Side-chain swaps in a minibinder against ribosomal protein uL24

The target is large ribosomal subunit protein uL24 from Haloquadratum walsbyi.

Target sequence: MSKQPRKQRTRTETAPLHERQRAVRATLSDELREEYGQRNVRVNAGDTVEVLRGDDAGHEAEVVTVDLTETVIHVEDVTIEKADGEEVPRPLDSSNLRVTELNLEDSKREARLEEGDEQ

Starting binder sequence: PLYEGLYWRIGKGKGGNAIFIHIYFKSEEQKELAKRLALEFIDVMERFMRENPGVPMELTPRVFKHRVRLVFRVDDKRLVDELLRRLEEVQ

Computed backbone of the complex, before any changes:
Amino acid sequence: MSKQPRKQRTRTETAPLHERQRAVRATLSDELREEYGQRNVRVNAGDTVEVLRGDDAGHEAEVVTVDLTETVIHVEDVTIEKADGEEVPRPLDSSNLRVTELNLEDSKREARLEEGDEQ
Amino acid sequence: PLYEGLYWRIGKGKGGNAIFIHIYFKSEEQKELAKRLALEFIDVMERFMRENPGVPMELTPRVFKHRVRLVFRVDDKRLVDELLRRLEEVQ
């Protein structure tokens, strides 16, 4: 155990905020839990999710964007209308979503899931 | 090669009672090939069901925007392994 002077520290002070914001995770459906043996996953664009709570509960749609800065998810067909009539995605909190299908076009993601290395 | 350009994968679920098949496509031409390949897997499963009457089995196909997924459930872990071997022989 180092009793280092405070000035020689530390990785914690410079790195973690962006690392903590790099993943938005959601619960997997029962089928996906059966397939991969884990309860949740980092959500990627192209995944399919079911909205569990709120005005859009029961809706199932493809993830368009994962906003790591605001920690919200945008899906197809879940929108709000702006004053000028333009529809924009309603931001969704991942705690209100369940992943029902995974986008595995990225073979590295697939390998991490099968090996159990998916964080 | 009949299914040139398609990427697909097959594996047993961690619980051991289901087989998952994913067939990916990027175009309407590939989508039709993916559906054809899916039917070949389904033919294997249906034959397997006829060979094993009385064993609970379920086949759930689904078409997504960029893939076809097949889930084959068999309520007998030894039969799952046998079915997996047969499915792996499909082109």

All structures and binding effects here are computed, not measured.

Step 1 makes two swaps in a binder loop, F64L and K65L. Predicted binding to the target after the pair is greatly improved. The starting binder has no reliable placement on the target, whereas this variant settles into one. Binder Leu64 rests against target Glu101, and binder Leu65 lies on target Thr48 and Ala61 while its backbone hydrogen bonds to Glu101. Leucine plausibly suits the small methyl-bearing side chains of threonine and alanine better than a charged lysine does, though neither swap can be credited alone. This variant becomes the template, the best design so far and the base for further swaps.

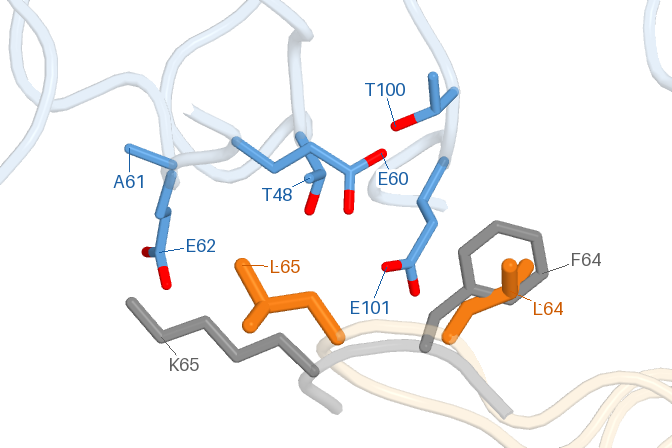
F64L and K65L near target Thr48, Ala61 and Glu101, with the old binder laid onto the new pose, old side chains in gray, new ones in orange and target residues in blue. Here and below, any dashes link polar atoms that lie close in one sampled model; the discussion ignores those that don't recur across predictions.

Step 2 swaps K14A in another binder loop. For the K14A variant, the interface is predicted to bind worse. Binder Lys14 pairs its backbone with those of target Glu34 and Glu35 and lies against target Tyr36 and Gly37. Alanine keeps the hydrogen bonds and the Tyr36 contact but does not reach Gly37. Farther away, binder Leu65 leaves target Ala61 and binder His66 loses its backbone bond to target Glu101. New salt bridges from binder Arg9 to target Glu110 and Glu114 apparently do not compensate. The template keeps Lys14.

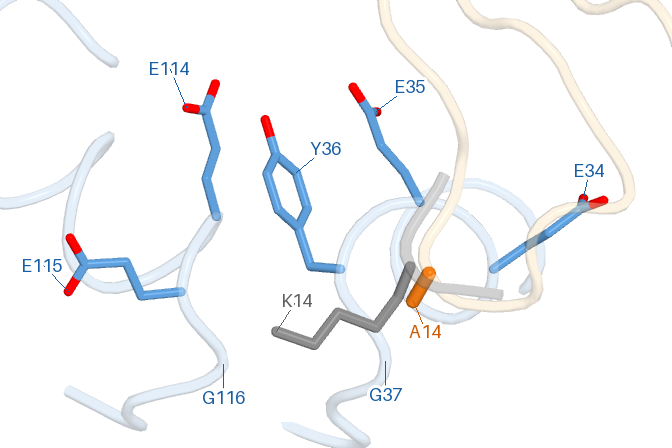
K14A beside target Glu34, Glu35, Tyr36 and Gly37.

Step 3 swaps D43R in the binder's first helix. Following D43R, modelled binding is essentially unaltered. Neither aspartate nor arginine keeps a lasting contact with the target here, which may be why the charge reversal matters so little. Binder Arg9 again gains salt bridges to target Glu110 and Glu114, with no evident benefit. The swap is not carried forward.

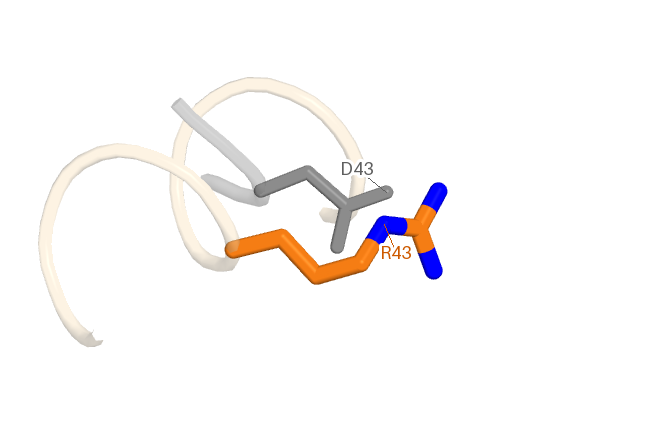
D43R on the binder, with no target residue close enough to draw.

Step 4 swaps H66R, just after the two loop leucines. Binding after H66R is predicted to be sharply reduced. Binder His66 leans on target Glu101 and hydrogen bonds to it through the backbone. Arginine keeps that bond but trades the packing for a hydrogen bond to the backbone of target Gly46. Binder Leu65 loses target Ala61, and binder Lys14 and Phe20 lose contacts with target Glu34 and Glu31 respectively, although binder Tyr7 and Arg9 pick up target Glu110. One reading is that accommodating arginine's broad guanidinium group unseats the loop. His66 stays.

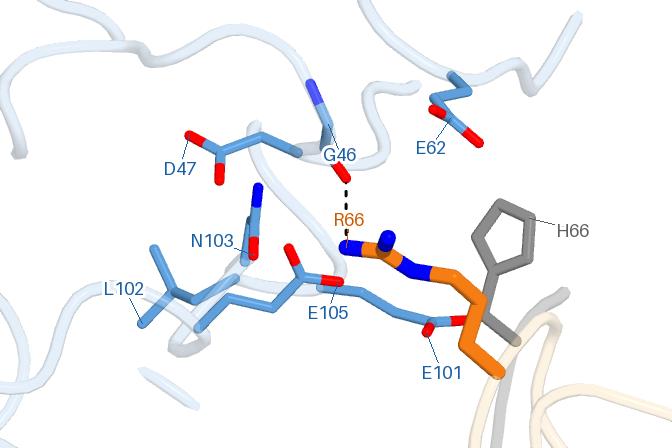
H66R among target Gly46, Asp47, Glu62 and Glu101.

Step 5 swaps Y7R in the binder's first strand. For the Y7R variant, the interface is expected to bind better. Neither side chain touches the target consistently, so direct contacts do not explain the gain. Added positive charge may help at a distance, since this face of the target is rich in glutamate. Arg7 joins the template.

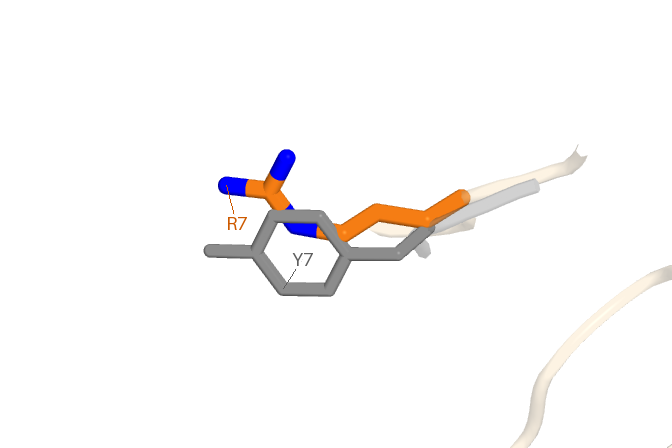
Y7R on the binder, with no target residue within drawing range.

Step 6 swaps R73K in the binder's fourth strand. Following R73K, computed binding is greatly reduced. Both side chains lie against target Glu34 and form a salt bridge with it, so the local contacts give no explanation. The differences are elsewhere: binder Leu65 comes off target Thr48 and Ala61, and binder Phe20 comes off target Glu31. Arginine's flat head may hold the glutamate in a geometry that lysine cannot reproduce, affecting how the whole binder sits. The template keeps Arg73.

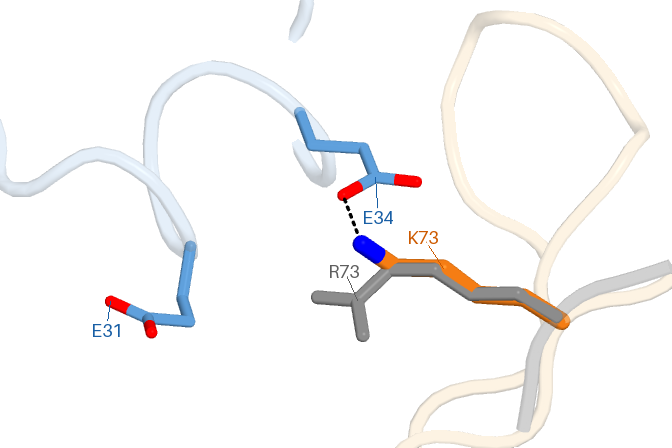
R73K next to target Glu31 and Glu34.

Step 7 combines F20Y, in the binder's second strand, with H66N. Predicted binding after these swaps is much weaker. In the template, Phe20 sits against target Glu31, Glu34 and Glu35, while binder His66 hydrogen bonds to target Glu62 as well as engaging Glu101. The variant cannot be placed on the target with any certainty, so its contacts are unknown, and this step alone cannot divide the blame. Both swaps are dropped.

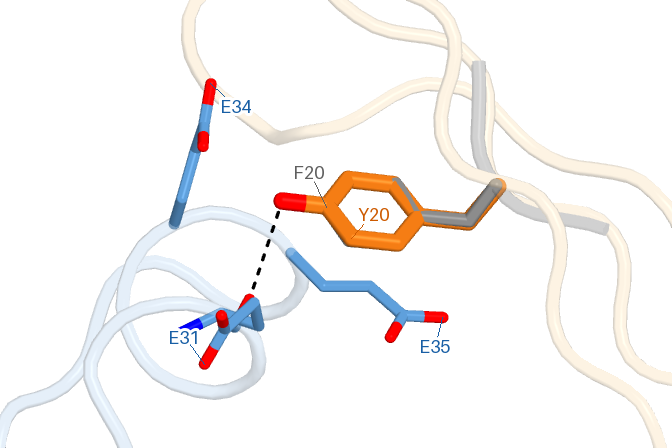
F20Y with target Glu31, Glu34 and Glu35.

Step 8 pairs R9I, in the binder's first strand, with K14H. For this variant, the modelled interface binds far worse. Binder Arg9 makes a salt bridge to target Glu35 and a hydrogen bond to target Tyr36, and the short, nonpolar isoleucine replaces neither. Binder His14 reproduces the contacts of Lys14. That makes R9I the likelier cause, although it is not tested alone. Binder Phe20, Leu65 and His66 also lose their respective contacts with target Glu31, Ala61 and Glu62. The template is unchanged.

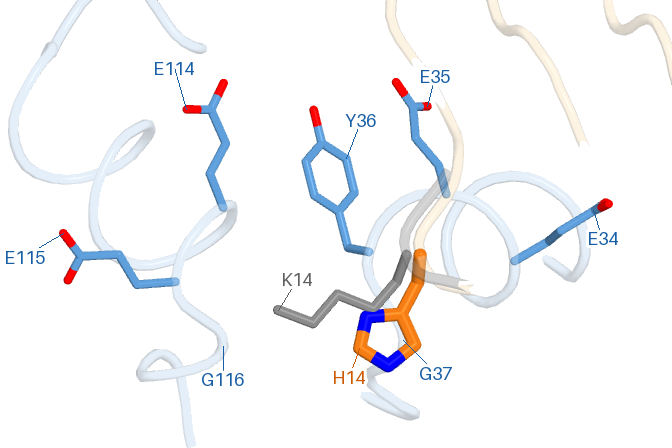
K14H alongside target Glu34, Glu35, Tyr36 and Gly37.

Step 9 makes the F20Y swap by itself. Following F20Y, predicted binding falls steeply. Where binder Phe20 lay across target Glu31, Glu34 and Glu35, the tyrosine variant has no dependable binding pose. The ring probably rests on the carbon stems of those glutamates, where an added hydroxyl could be crowded or buried without a suitable partner. This swap is enough to account for step 7, leaving the effect of H66N unknown. Phe20 stays.

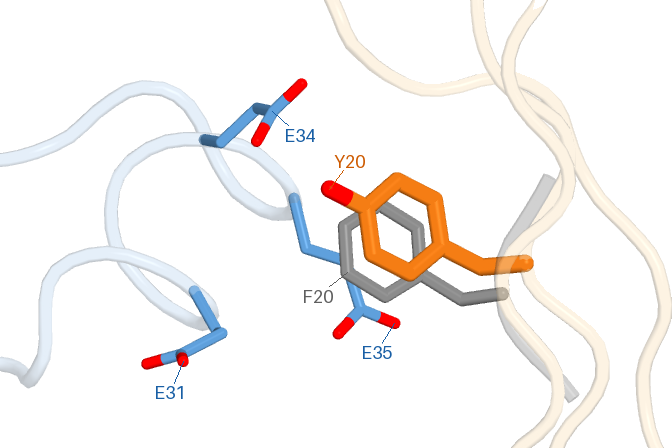
The single swap F20Y near target Glu31, Glu34 and Glu35.

Step 10 combines R9N and F20H. Binding after the two swaps is expected to be greatly reduced. The binder again has no well-defined position on the target. Asparagine lacks the charge and reach that let binder Arg9 bridge to target Glu35, and histidine puts a smaller, more polar ring where binder Phe20 met the target helix. Either change could be responsible, and neither is kept.

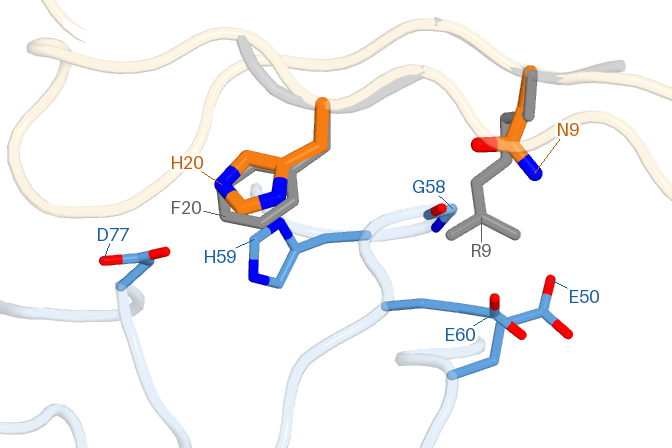
R9N and F20H, with the old binder laid onto the new pose, near target Glu50, Gly58, His59, Glu60 and Asp77.

Step 11 combines R9I and L65H. For this variant, the interface is predicted to bind far worse. No trustworthy pose emerges. The swaps remove the arginine that engaged target Glu35 and Tyr36 and put a polar ring in place of the leucine that covered target Thr48 and Ala61. Disturbing both patches may leave too little to orient the binder, but the share due to L65H is unknown. The template stands.

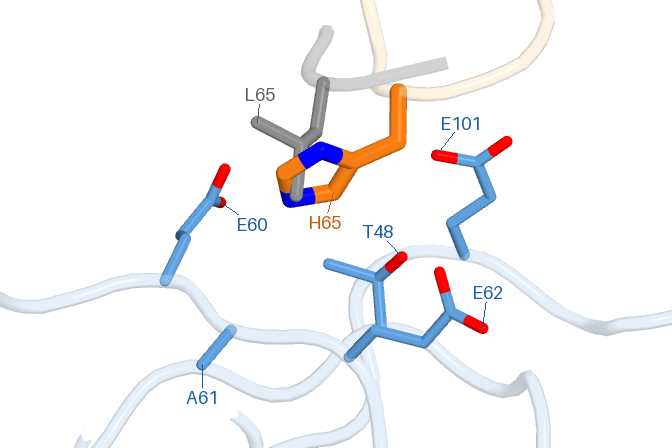
L65H near target Thr48, Ala61, Glu62 and Glu101.

Step 12 swaps R67E in the binder's fourth strand. Following R67E, computed binding is enhanced. Binder Arg67 had a salt bridge to target Glu101 and a hydrogen bond to the backbone of target Leu102. Glutamate gives up both and brings a like charge close to Glu101, yet it stays against that residue and makes a backbone hydrogen bond to it. Elsewhere, binder Arg62 gains packing and a salt bridge with target Glu31, and binder Arg9 reaches target Leu104. Binder Lys14 loses its bond to target Glu34, and binder Phe20 and His66 no longer lean on target Glu31 and Glu101 respectively. The benefit seems to come from a resettling of the interface that outweighs the local repulsion. Glu67 joins the template.

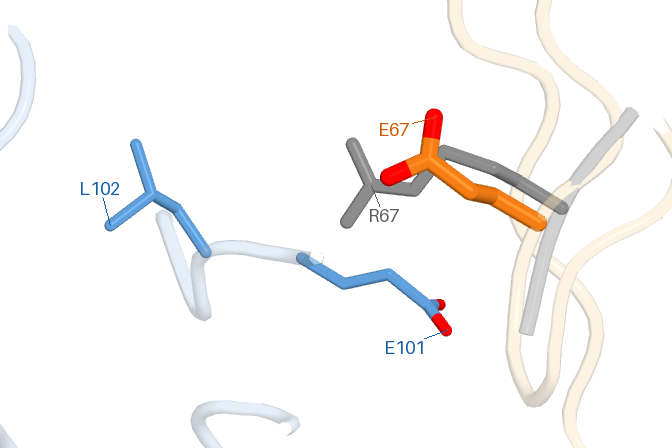
R67E beside target Glu101 and Leu102.

Step 13 swaps R62K in the binder's third strand. Predicted binding after R62K is about the same. Lysine preserves both the packing and the salt bridge with target Glu31, while binder Arg73 loses its packing against target Glu34 at no clear cost. Unlike position 73, this position appears to accept either long, positive side chain. The template keeps Arg62.

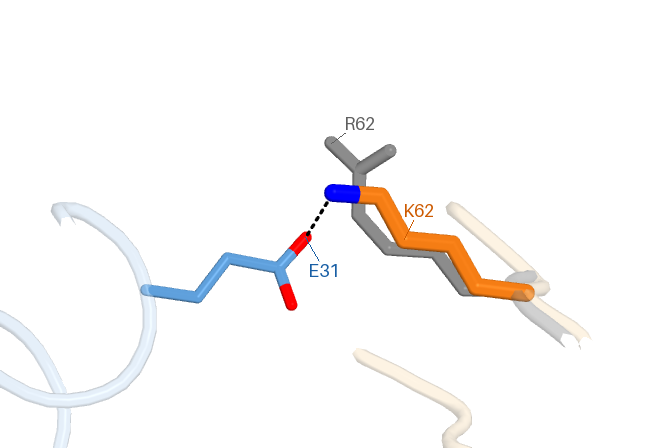
R62K next to target Glu31.

Step 14 pairs R7F with R69E, the latter in the binder's fourth strand. For this variant, the computed interface binds worse. Binder Arg69 bridges to target Glu31, rests on Leu32 and hydrogen bonds to the backbone of Thr100. Glutamate loses these interactions and sits against the like-charged Glu31. Binder Arg7 only grazes target Glu105, and phenylalanine finds no lasting partner. Binder Lys14 gains a bond to the backbone of target Glu114. The contacts point toward R69E, but position 7 mattered in step 5 without steady contact, so both swaps may contribute. Neither is kept.

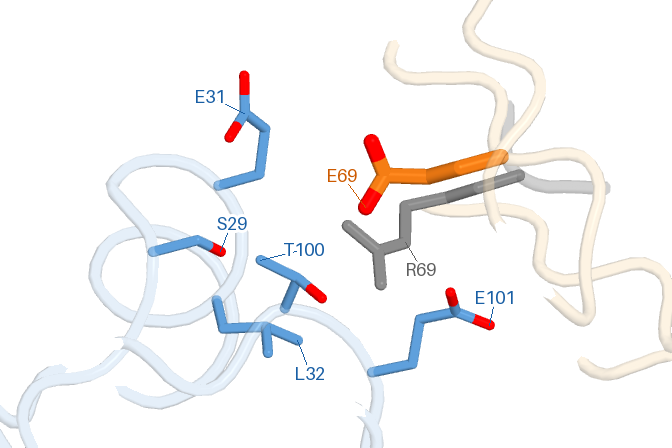
R69E among target Ser29, Glu31, Leu32 and Thr100.

Step 15 swaps H66K. Following H66K, modelled binding is effectively unaltered. Lysine keeps the backbone hydrogen bond to target Glu101 and adds packing and a salt bridge with target Glu62. Binder Arg7 also bridges to target Glu105, and binder Lys14 bonds to the backbone of target Glu114. Surface salt bridges often repay little more than the cost of shedding water and ordering a flexible chain, which may apply here. The result suggests that positive charge alone was not the trouble in step 4, though the template has since changed. His66 stays.

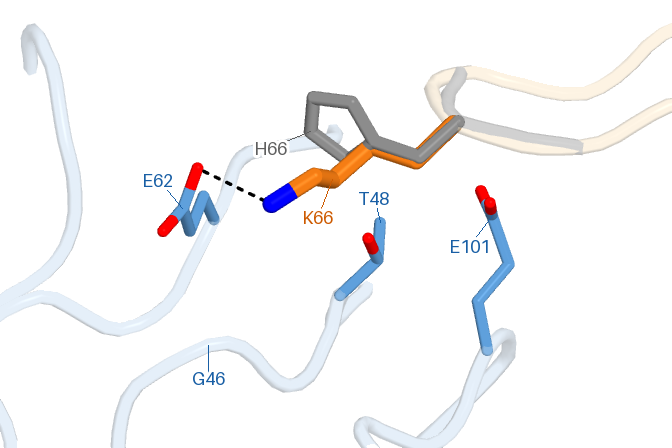
H66K with target Gly46, Thr48, Glu62 and Glu101.

Step 16 makes two loop swaps, G13K and L64S. Binding after this pair is predicted to be greatly reduced. Binder Gly13 only brushes target Glu34 and Glu35. Lysine there presses on Glu35, but neighbouring binder Lys14 loses its backbone bond to that residue and its contact with target Tyr36, and binder Arg9 leaves target Leu104. Binder Ser64 hardly reaches target Glu101, which leucine had covered. Added packing from binder His66, Arg69 and Val71 does not make up the difference. The loss may reflect a loop shape that needs glycine, the missing leucine bulk, or both. Both swaps are dropped.

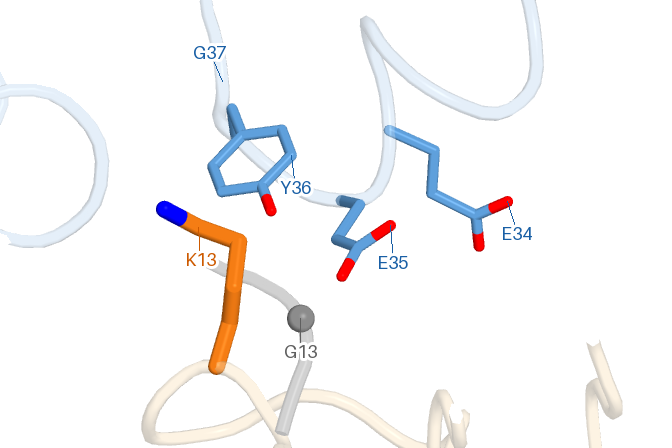
G13K beside target Glu34, Glu35, Tyr36 and Gly37.

The best design overall is the template from step 12, carrying Y7R, F64L, K65L and R67E. It is predicted to bind far better than the starting binder, and its interface is modelled with confidence.

Final binder sequence: PLYEGLRWRIGKGKGGNAIFIHIYFKSEEQKELAKRLALEFIDVMERFMRENPGVPMELTPRVLLHEVRLVFRVDDKRLVDELLRRLEEVQ

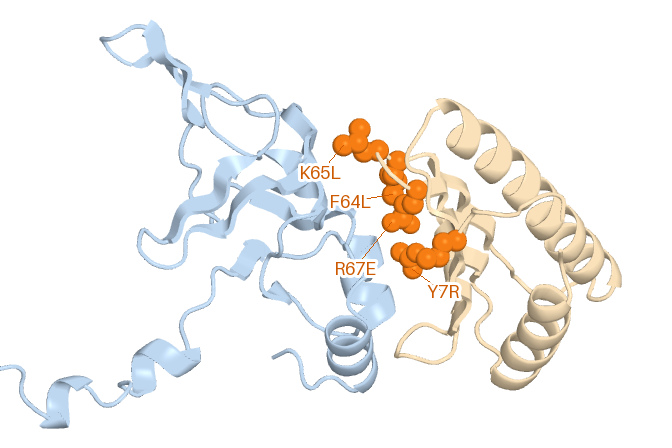
The whole final complex, with the target in pale blue, the binder in pale orange and the side chains that differ from the start as orange spheres.

The predictions favor a binder that meets this acidic surface with well-placed positive charges, nonpolar packing and backbone hydrogen bonds. Along the target helix, binder Arg62 and Arg69 pair with Glu31, binder Arg73 with Glu34, and binder Arg9 with Glu35, as well as with target Glu110 and Glu114. Lysine serves at binder position 62 but not at 73. Binder position 20 favors phenylalanine against target Glu34 and Glu35, beside binder His22, which hydrogen bonds to Glu35 and is never varied. Binder position 14 favors lysine over alanine against target Tyr36 and Gly37.

At the patch formed by target Thr48, Ala61 and Glu101, the predictions favor leucines at binder positions 64 and 65, histidine or lysine at 66, and glutamate over arginine at 67, with the backbone of positions 65 to 67 bonding to Glu101. At the binder's edge, arginine is preferred to tyrosine at position 7.

The single swaps to avoid are F20Y, H66R, R73K and, less severely, K14A. Replacing binder Arg9, Gly13, Arg69 or either loop leucine also looks unfavorable, though that evidence comes only from paired swaps. Extra positive charge is no guarantee of better predicted binding, even on so acidic a target, and a new salt bridge is a poor trade when binder Leu65 loses its seat.